# Designing a minibinder against a Clostridium PilZ domain protein

The target is a PilZ domain-containing protein from Clostridium.

Target sequence: MIENFLDKKATILKKEKRANKRYKYDYNFKIESVNLKEINLDVLGVNISTNGIAFISNISFEKGDMLSIAFKFNNVTIPAIIKVQHVNICDTGFFVGGEFIAMQNMYREVLKRGCETFSVK

Starting binder sequence: SDLDITIEIEPVEDENEEDEDNKIYLIDIDIVRKGKGSVKAVIPVTKGISEDELLSRFLNLFNNRIPSVFTPSDEVIKDIVKEVYKIIKQ

Co-folded model of the target and the binder:
Amino acid sequence: MIENFLDKKATILKKEKRANKRYKYDYNFKIESVNLKEINLDVLGVNISTNGIAFISNISFEKGDMLSIAFKFNNVTIPAIIKVQHVNICDTGFFVGGEFIAMQNMYREVLKRGCETFSVK
Amino acid sequence: SDLDITIEIEPVEDENEEDEDNKIYLIDIDIVRKGKGSVKAVIPVTKGISEDELLSRFLNLFNNRIPSVFTPSDEVIKDIVKEVYKIIKQ
């Protein structure tokens, strides 16, 4: 749905649900390294999918940064490498989205099955 | 006006959340100023947010995080918040 108002001062859209959905993930997790440099930074999760994870950080990143992370999902701590796809300003820090580029198959299955559970009513 | 503001309100799926007020929306803000560039921002909120708190979130973002060259007037911000609030509460 597209709405214009205020004599075209702003365009406001409500985005419809998609087949490749993002699910609520509001747990803290650790970034262990950035581009192979150890930092051990705690960040606040926002959403997750089978392909990626988004979070809020006090520090910024650049698109293409490679982050080594460990996050809790369904009582399992999953180690993964994400590649930063976008960084947006947020009122409480930086909103960062990353794509999973390395994860062991056993953990990919945990994530896949968990996300399928979100899709089933 | 030379500001082109686009706001997309995106739901985050939460099939396990029984309280509707705890559902999360991402308010994606894209601001383009002709000749100056663009800024992208995000405000994550719950559906249960009050209009006053939503306004506070927007004002804080624009006053403290976004360069003034990309910031509309307070009047425009208030009008945007009213429309965003209305959509979130649908």

All structures here are computed, and each effect on binding is estimated from the modelled interface rather than measured.

## Step 1: N16I

N16I is predicted to be harmless, and the starting design remains the reference, the best design so far. In a binder loop, N16 has no consistent partner, whereas isoleucine rests against target F118. The salt bridge from binder E17 to target K24 disappears, perhaps offsetting that hydrophobic contact.

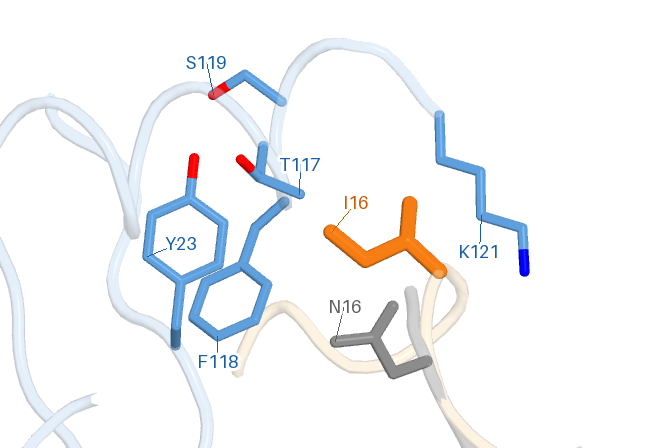
N16I near target Y23 and F118, with the old side chain gray, the new one orange and target residues blue. Here and below, any dashes link polar atoms that lie close in one sampled model; the text counts only contacts that most of the models share.

## Step 2: V12I+I24E+L61K

Predicted binding is far weaker with V12I+I24E+L61K, which is discarded. In the reference, binder loop residue V12 meets target Y23 and K24, binder I24 on strand 2 also meets K24, and binder L61 on helix 1 covers target C90 and D91. The variant cannot be placed reliably. Adding charge at two hydrophobic contacts may be responsible, but no substitution is tested alone.

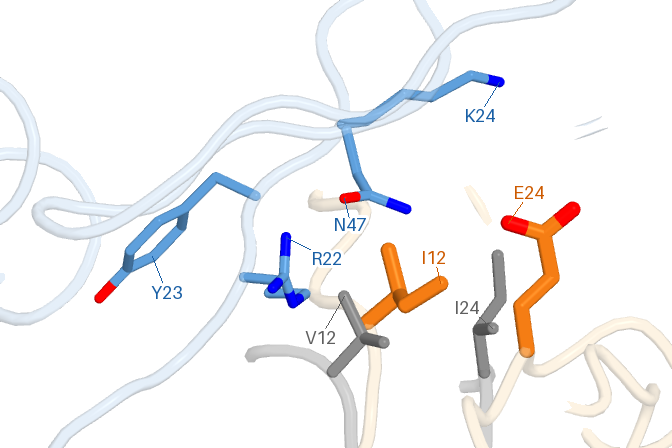
V12I and I24E beside target R22, Y23, K24 and N47.

## Step 3: I87W

I87W is computed to be unfavorable and is dropped. Isoleucine on binder helix 2 touches target I12 and K14, while tryptophan keeps only K14. Binder E83 also loses target I12, suggesting that the bulky ring fits this patch poorly. A new salt bridge from binder E10 to target R18 does not make up the difference.

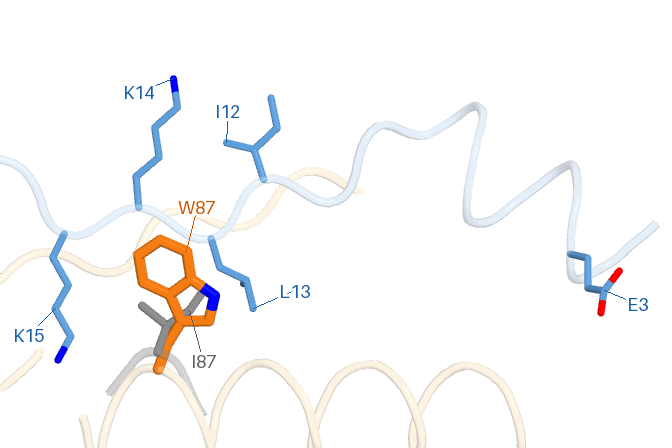
I87W with target I12, L13 and K14.

## Step 4: D79V

With D79V, the design is much less likely to bind, by the model, so the reference stands. Aspartate on binder helix 2 lies against target L6, and the valine variant has no dependable bound arrangement. The contacts do not explain this, since valine would ordinarily suit a leucine neighbor.

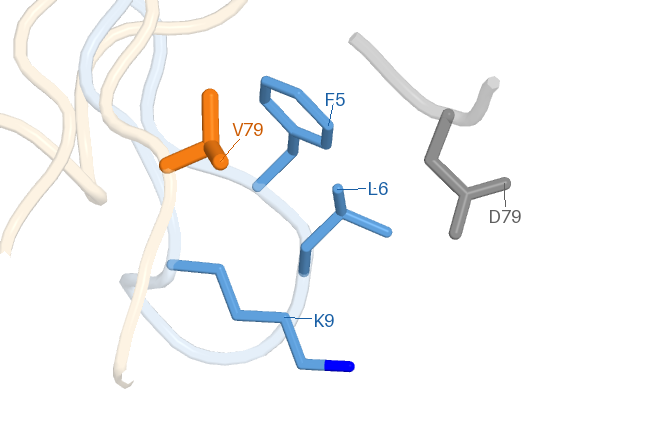
D79V laid onto the reference pose, near target F5, L6 and K9.

## Step 5: L26I+V42Y+R57F

L26I+V42Y+R57F is predicted to be very harmful and is set aside. Binder L26 on strand 2 and V42 on strand 3 both touch target F95 in the reference, while binder R57 on helix 1 pairs with target D91. The variant yields no trustworthy complex. Tyrosine may crowd the site and phenylalanine cannot form the salt bridge, but the individual effects are unresolved.

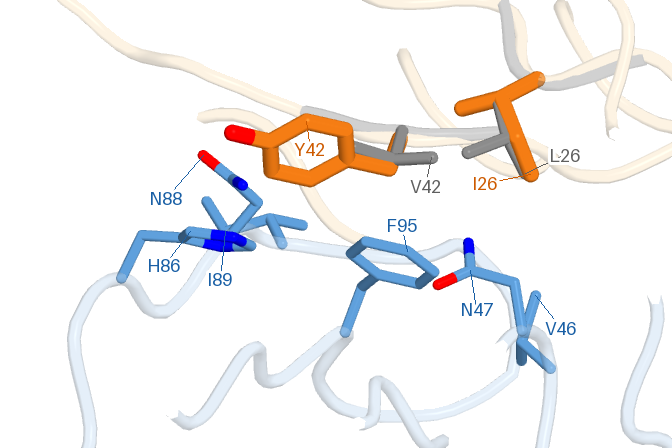
V42Y and L26I overlaid on the reference pose, with target N88, I89 and F95.

## Step 6: V42T

V42T is predicted to boost binding greatly, and the variant becomes the reference. Threonine on binder strand 3 preserves valine's contact with target F95 and the backbone hydrogen bond to target I89. Where valine only rests against target N88, threonine hydrogen-bonds to it. The likely advantage is a similar branched shape that also gives the asparagine amide a polar partner. Elsewhere, binder E10 gains a salt bridge to target R18.

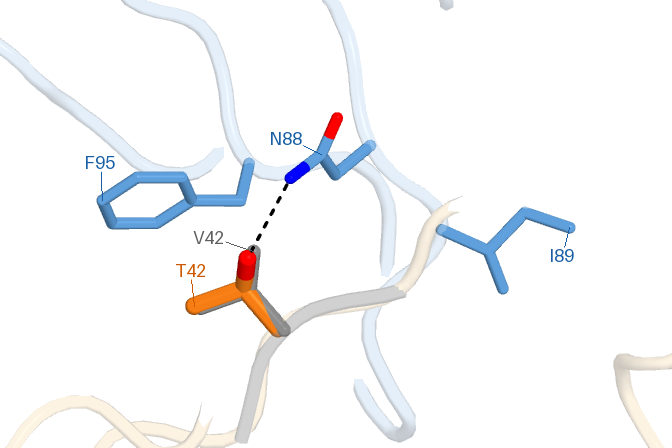
V42T beside target N88, I89 and F95.

## Step 7: E83V

Predicted binding is essentially unchanged by E83V, which is not kept. Both glutamate and valine on binder helix 2 lean on target I12, so the contact apparently needs only some nonpolar side-chain surface.

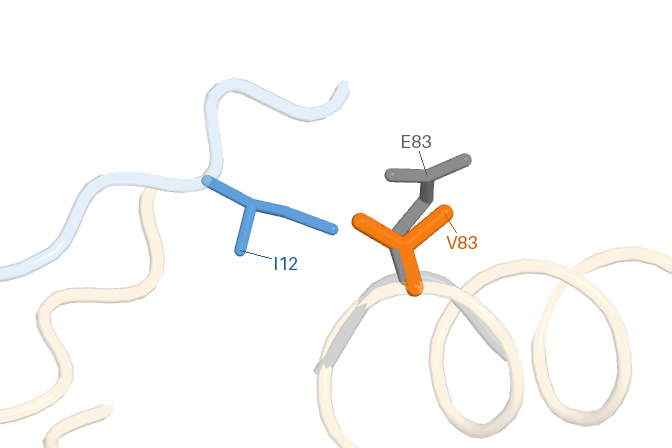
E83V next to target I12.

## Step 8: R65Y

R65Y is predicted to diminish binding, and the reference keeps arginine. From binder helix 1, R65 touches target I89 and G93 and hydrogen-bonds to the target backbone at C90 and G93. Tyrosine exchanges all of this for contact with target D91. A rigid ring probably follows this loop less well than a flexible, positive side chain.

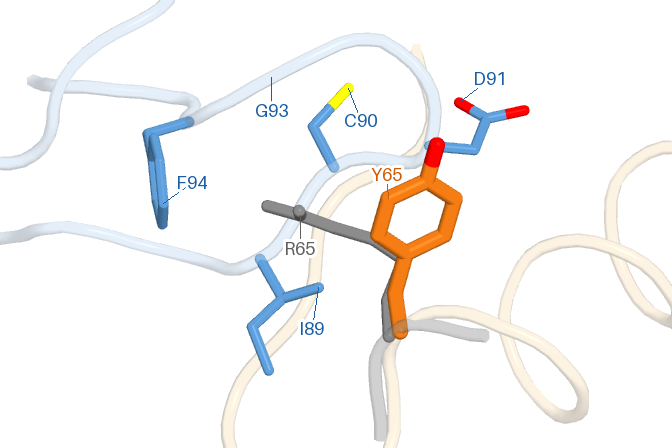
R65Y with target I89, C90, D91 and G93.

## Step 9: E13N

E13N is computed to be neutral and is not carried forward. This binder loop position loses its salt bridge to target K17 and its contact with target K21. It retains contact with target Y23 and backbone hydrogen bonds to target R22 and K24. Asparagine adds a hydrogen bond to the R22 backbone, and binder P44 picks up target V46. The backbone pairing may matter more here than the charge.

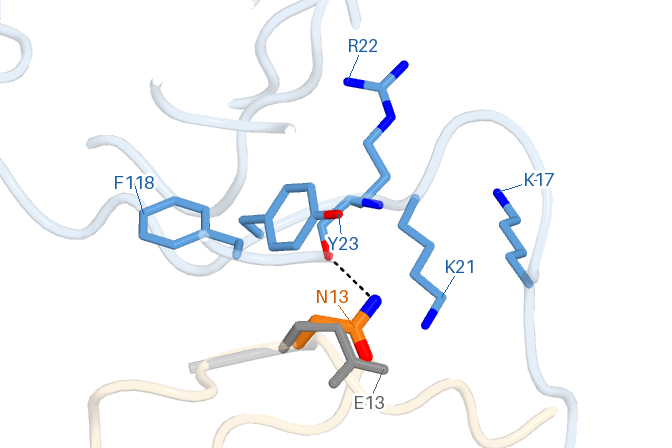
E13N among target K17, K21, R22 and Y23.

## Step 10: E15P

By the model, E15P leaves the design about as likely to bind, and the reference stays. Proline in the binder loop meets target F118 as glutamate does. Binder E17 loses its salt bridge to target K24 without an evident net cost.

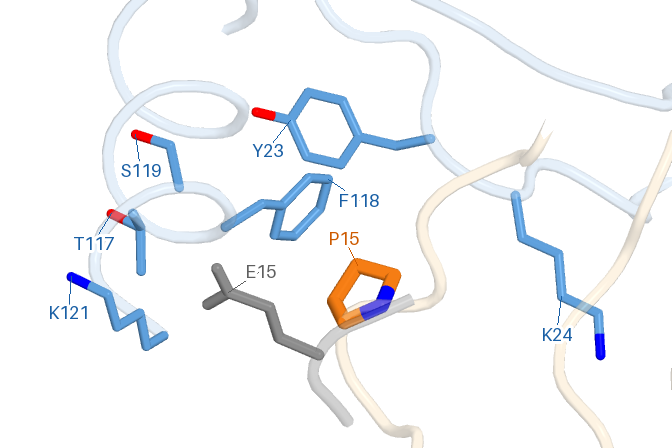
E15P near target Y23, K24 and F118.

## Step 11: L3F

L3F is predicted to be harmless but is not adopted. On binder strand 1, both leucine and phenylalanine only graze target K9, which probably leaves the larger ring little to contribute.

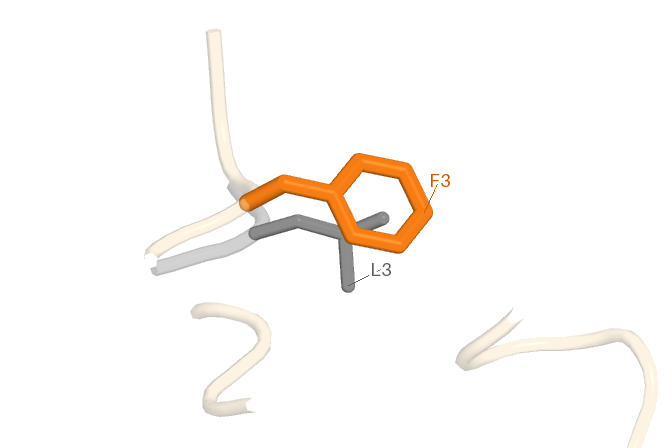
L3F, with no target residue close enough to be drawn.

## Step 12: E15F+T42L+R57W

E15F+T42L+R57W is computed to be highly unfavorable and is rejected. In the reference, binder E15 touches target F118, binder T42 hydrogen-bonds to target N88, and binder R57 forms a salt bridge with target D91. No reliable placement emerges for the variant. Leucine and tryptophan cannot reproduce those polar interactions, a plausible cause, although no one substitution can be blamed.

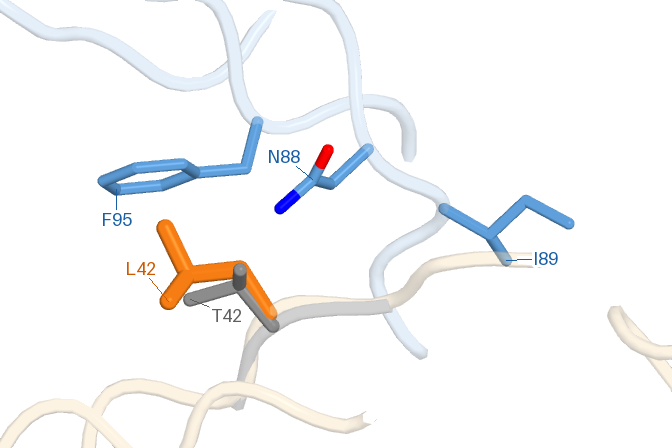
T42L superimposed on the reference pose, with target N88, I89 and F95.

## Step 13: E15P+I24L+R65K

Predicted binding is stronger with E15P+I24L+R65K, and all three join V42T in the reference. In the binder loop, P15 keeps target F118 and adds target Y23. On strand 2, binder L24 meets target K24 as isoleucine does. On helix 1, binder K65 gives up target G93 and arginine's hydrogen bonds to the backbone, but keeps target I89 and reaches D91, whose negative charge may suit lysine.

Binder I66 also gains target I89, while binder E13 loses target K21 and binder E17 loses its salt bridge to target K24. E15P alone is neutral in step 10, so the gain presumably involves the other substitutions or the combination.

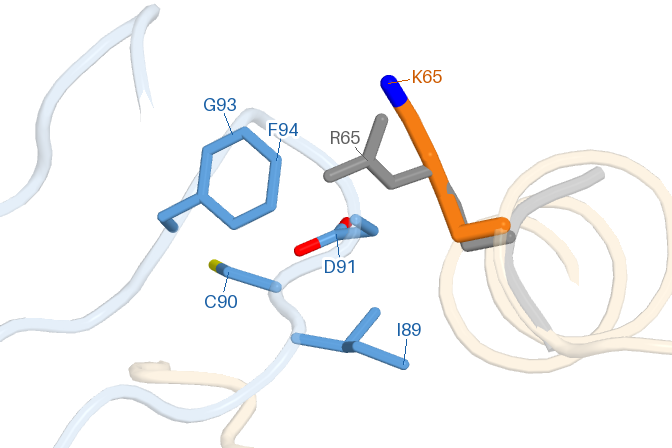
R65K beside target I89, C90, D91 and G93.

## Step 14: E83V

On the updated reference, E83V is again computed to be neutral and is left out. Either residue on binder helix 2 contacts target F5 and I12. Valine removes a negative charge close to target E3, but any relief of repulsion seems too small to matter.

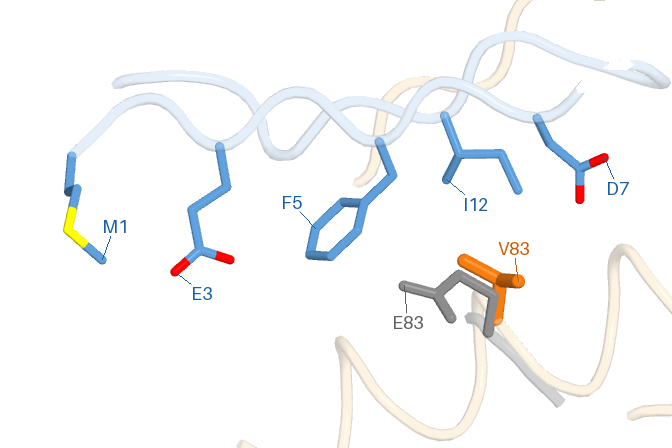
E83V with target E3, F5 and I12.

## Step 15: E10Y+T42V+I87E

E10Y+T42V+I87E is predicted to diminish binding sharply, so the reference holds. On binder strand 1, Y10 touches target K15 and R18 but loses the salt bridge to R18. Binder V42 lacks the hydrogen bond to target N88, and binder E87 trades packing against target K14 for a hydrogen bond involving the backbone.

Binder I9 and Y25 gain target K14, while binder P15 loses target Y23 and binder N22 and L24 lose target K24. Step 6 suggests that reverting to valine contributes, but the other substitutions may share the cost.

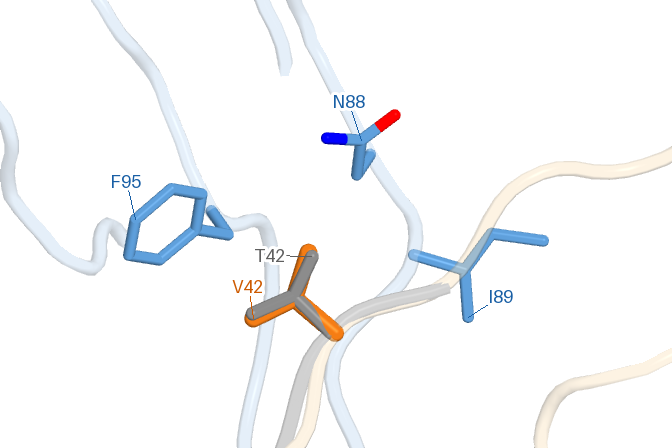
T42V near target N88, I89 and F95.

## Step 16: D14S

D14S is predicted to be helpful and enters the reference. Aspartate in the binder loop lies against target K24 and forms a salt bridge with it, whereas serine only brushes target Y23 and K24. Binder E18 now supplies a salt bridge to that lysine, and binder P15 loses target Y23. The smaller, uncharged residue may let the loop settle more comfortably while the lysine keeps an acidic partner.

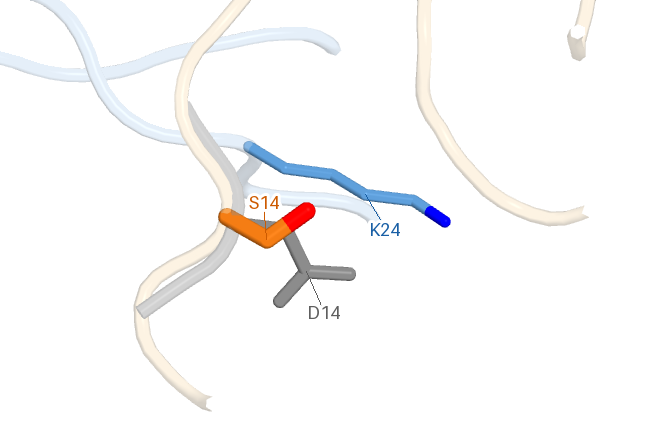
D14S next to target K24.

## Step 17: E17D

E17D makes no appreciable difference to predicted binding and is not retained. Glutamate in the binder loop scarcely reaches target K121, and the shorter aspartate has no lasting contact, suggesting a peripheral position. Elsewhere, target K9 gains backbone hydrogen bonds with binder S1 and I5 and loses contact with binder V76.

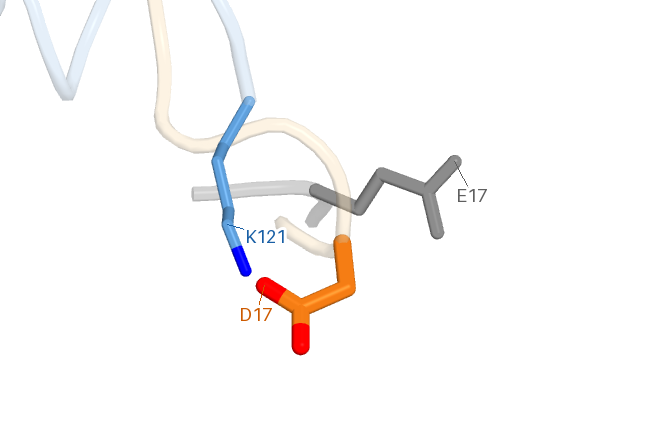
E17D near target K121.

## The resulting design

The best design is the reference from step 16, carrying D14S+E15P+I24L+V42T+R65K. Its predicted binding is far stronger than that of the starting design, and its interface is modelled with confidence.

Final sequence: SDLDITIEIEPVESPNEEDEDNKLYLIDIDIVRKGKGSVKATIPVTKGISEDELLSRFLNLFNNKIPSVFTPSDEVIKDIVKEVYKIIKQ

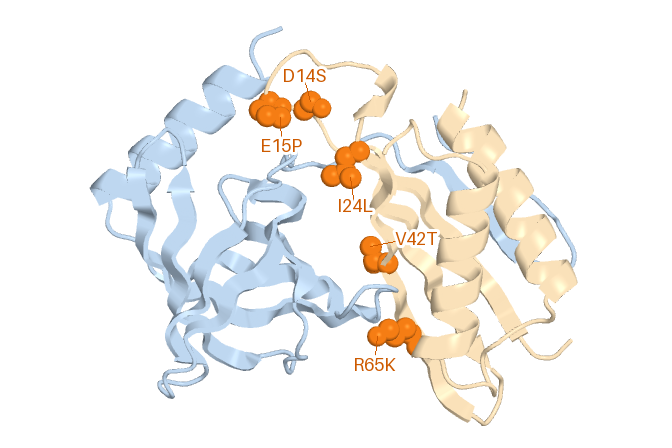
The whole final complex, with the target pale blue, the binder pale orange and side chains that differ from the start as orange spheres.

## What this target wants from a binder

The predictions favor a binder held by backbone pairing. Binder I5, I7 and I9 run along target T11, L13 and K15, binder E13 pairs with target R22 and K24, and binder K40 and T42 pair with target I89. Hydrophobic side chains support these links, with binder L26 on target F95, L61 on target C90, and I80 and V84 on target A10 and I12.

The clearest side-chain preference is at binder position 42, for a small polar residue, threonine, that hydrogen-bonds to target N88 while touching F95. Serine is favored over aspartate at binder position 14, with an acidic residue nearby for target K24. A flexible, positive residue appears to suit position 65. The best design also pairs binder E10 with target R18 and binder R57 with target D91, though neither position is tested alone.

The predictions argue against tyrosine at binder position 65, tryptophan at 87 and valine at 79. Larger hydrophobic residues at 42, aromatics at 57 and charges at 24 and 61 are also suspect, but only from combined substitutions. Binder positions 3, 13, 15, 16, 17 and 83 tolerate the single substitutions tried, without a predicted gain.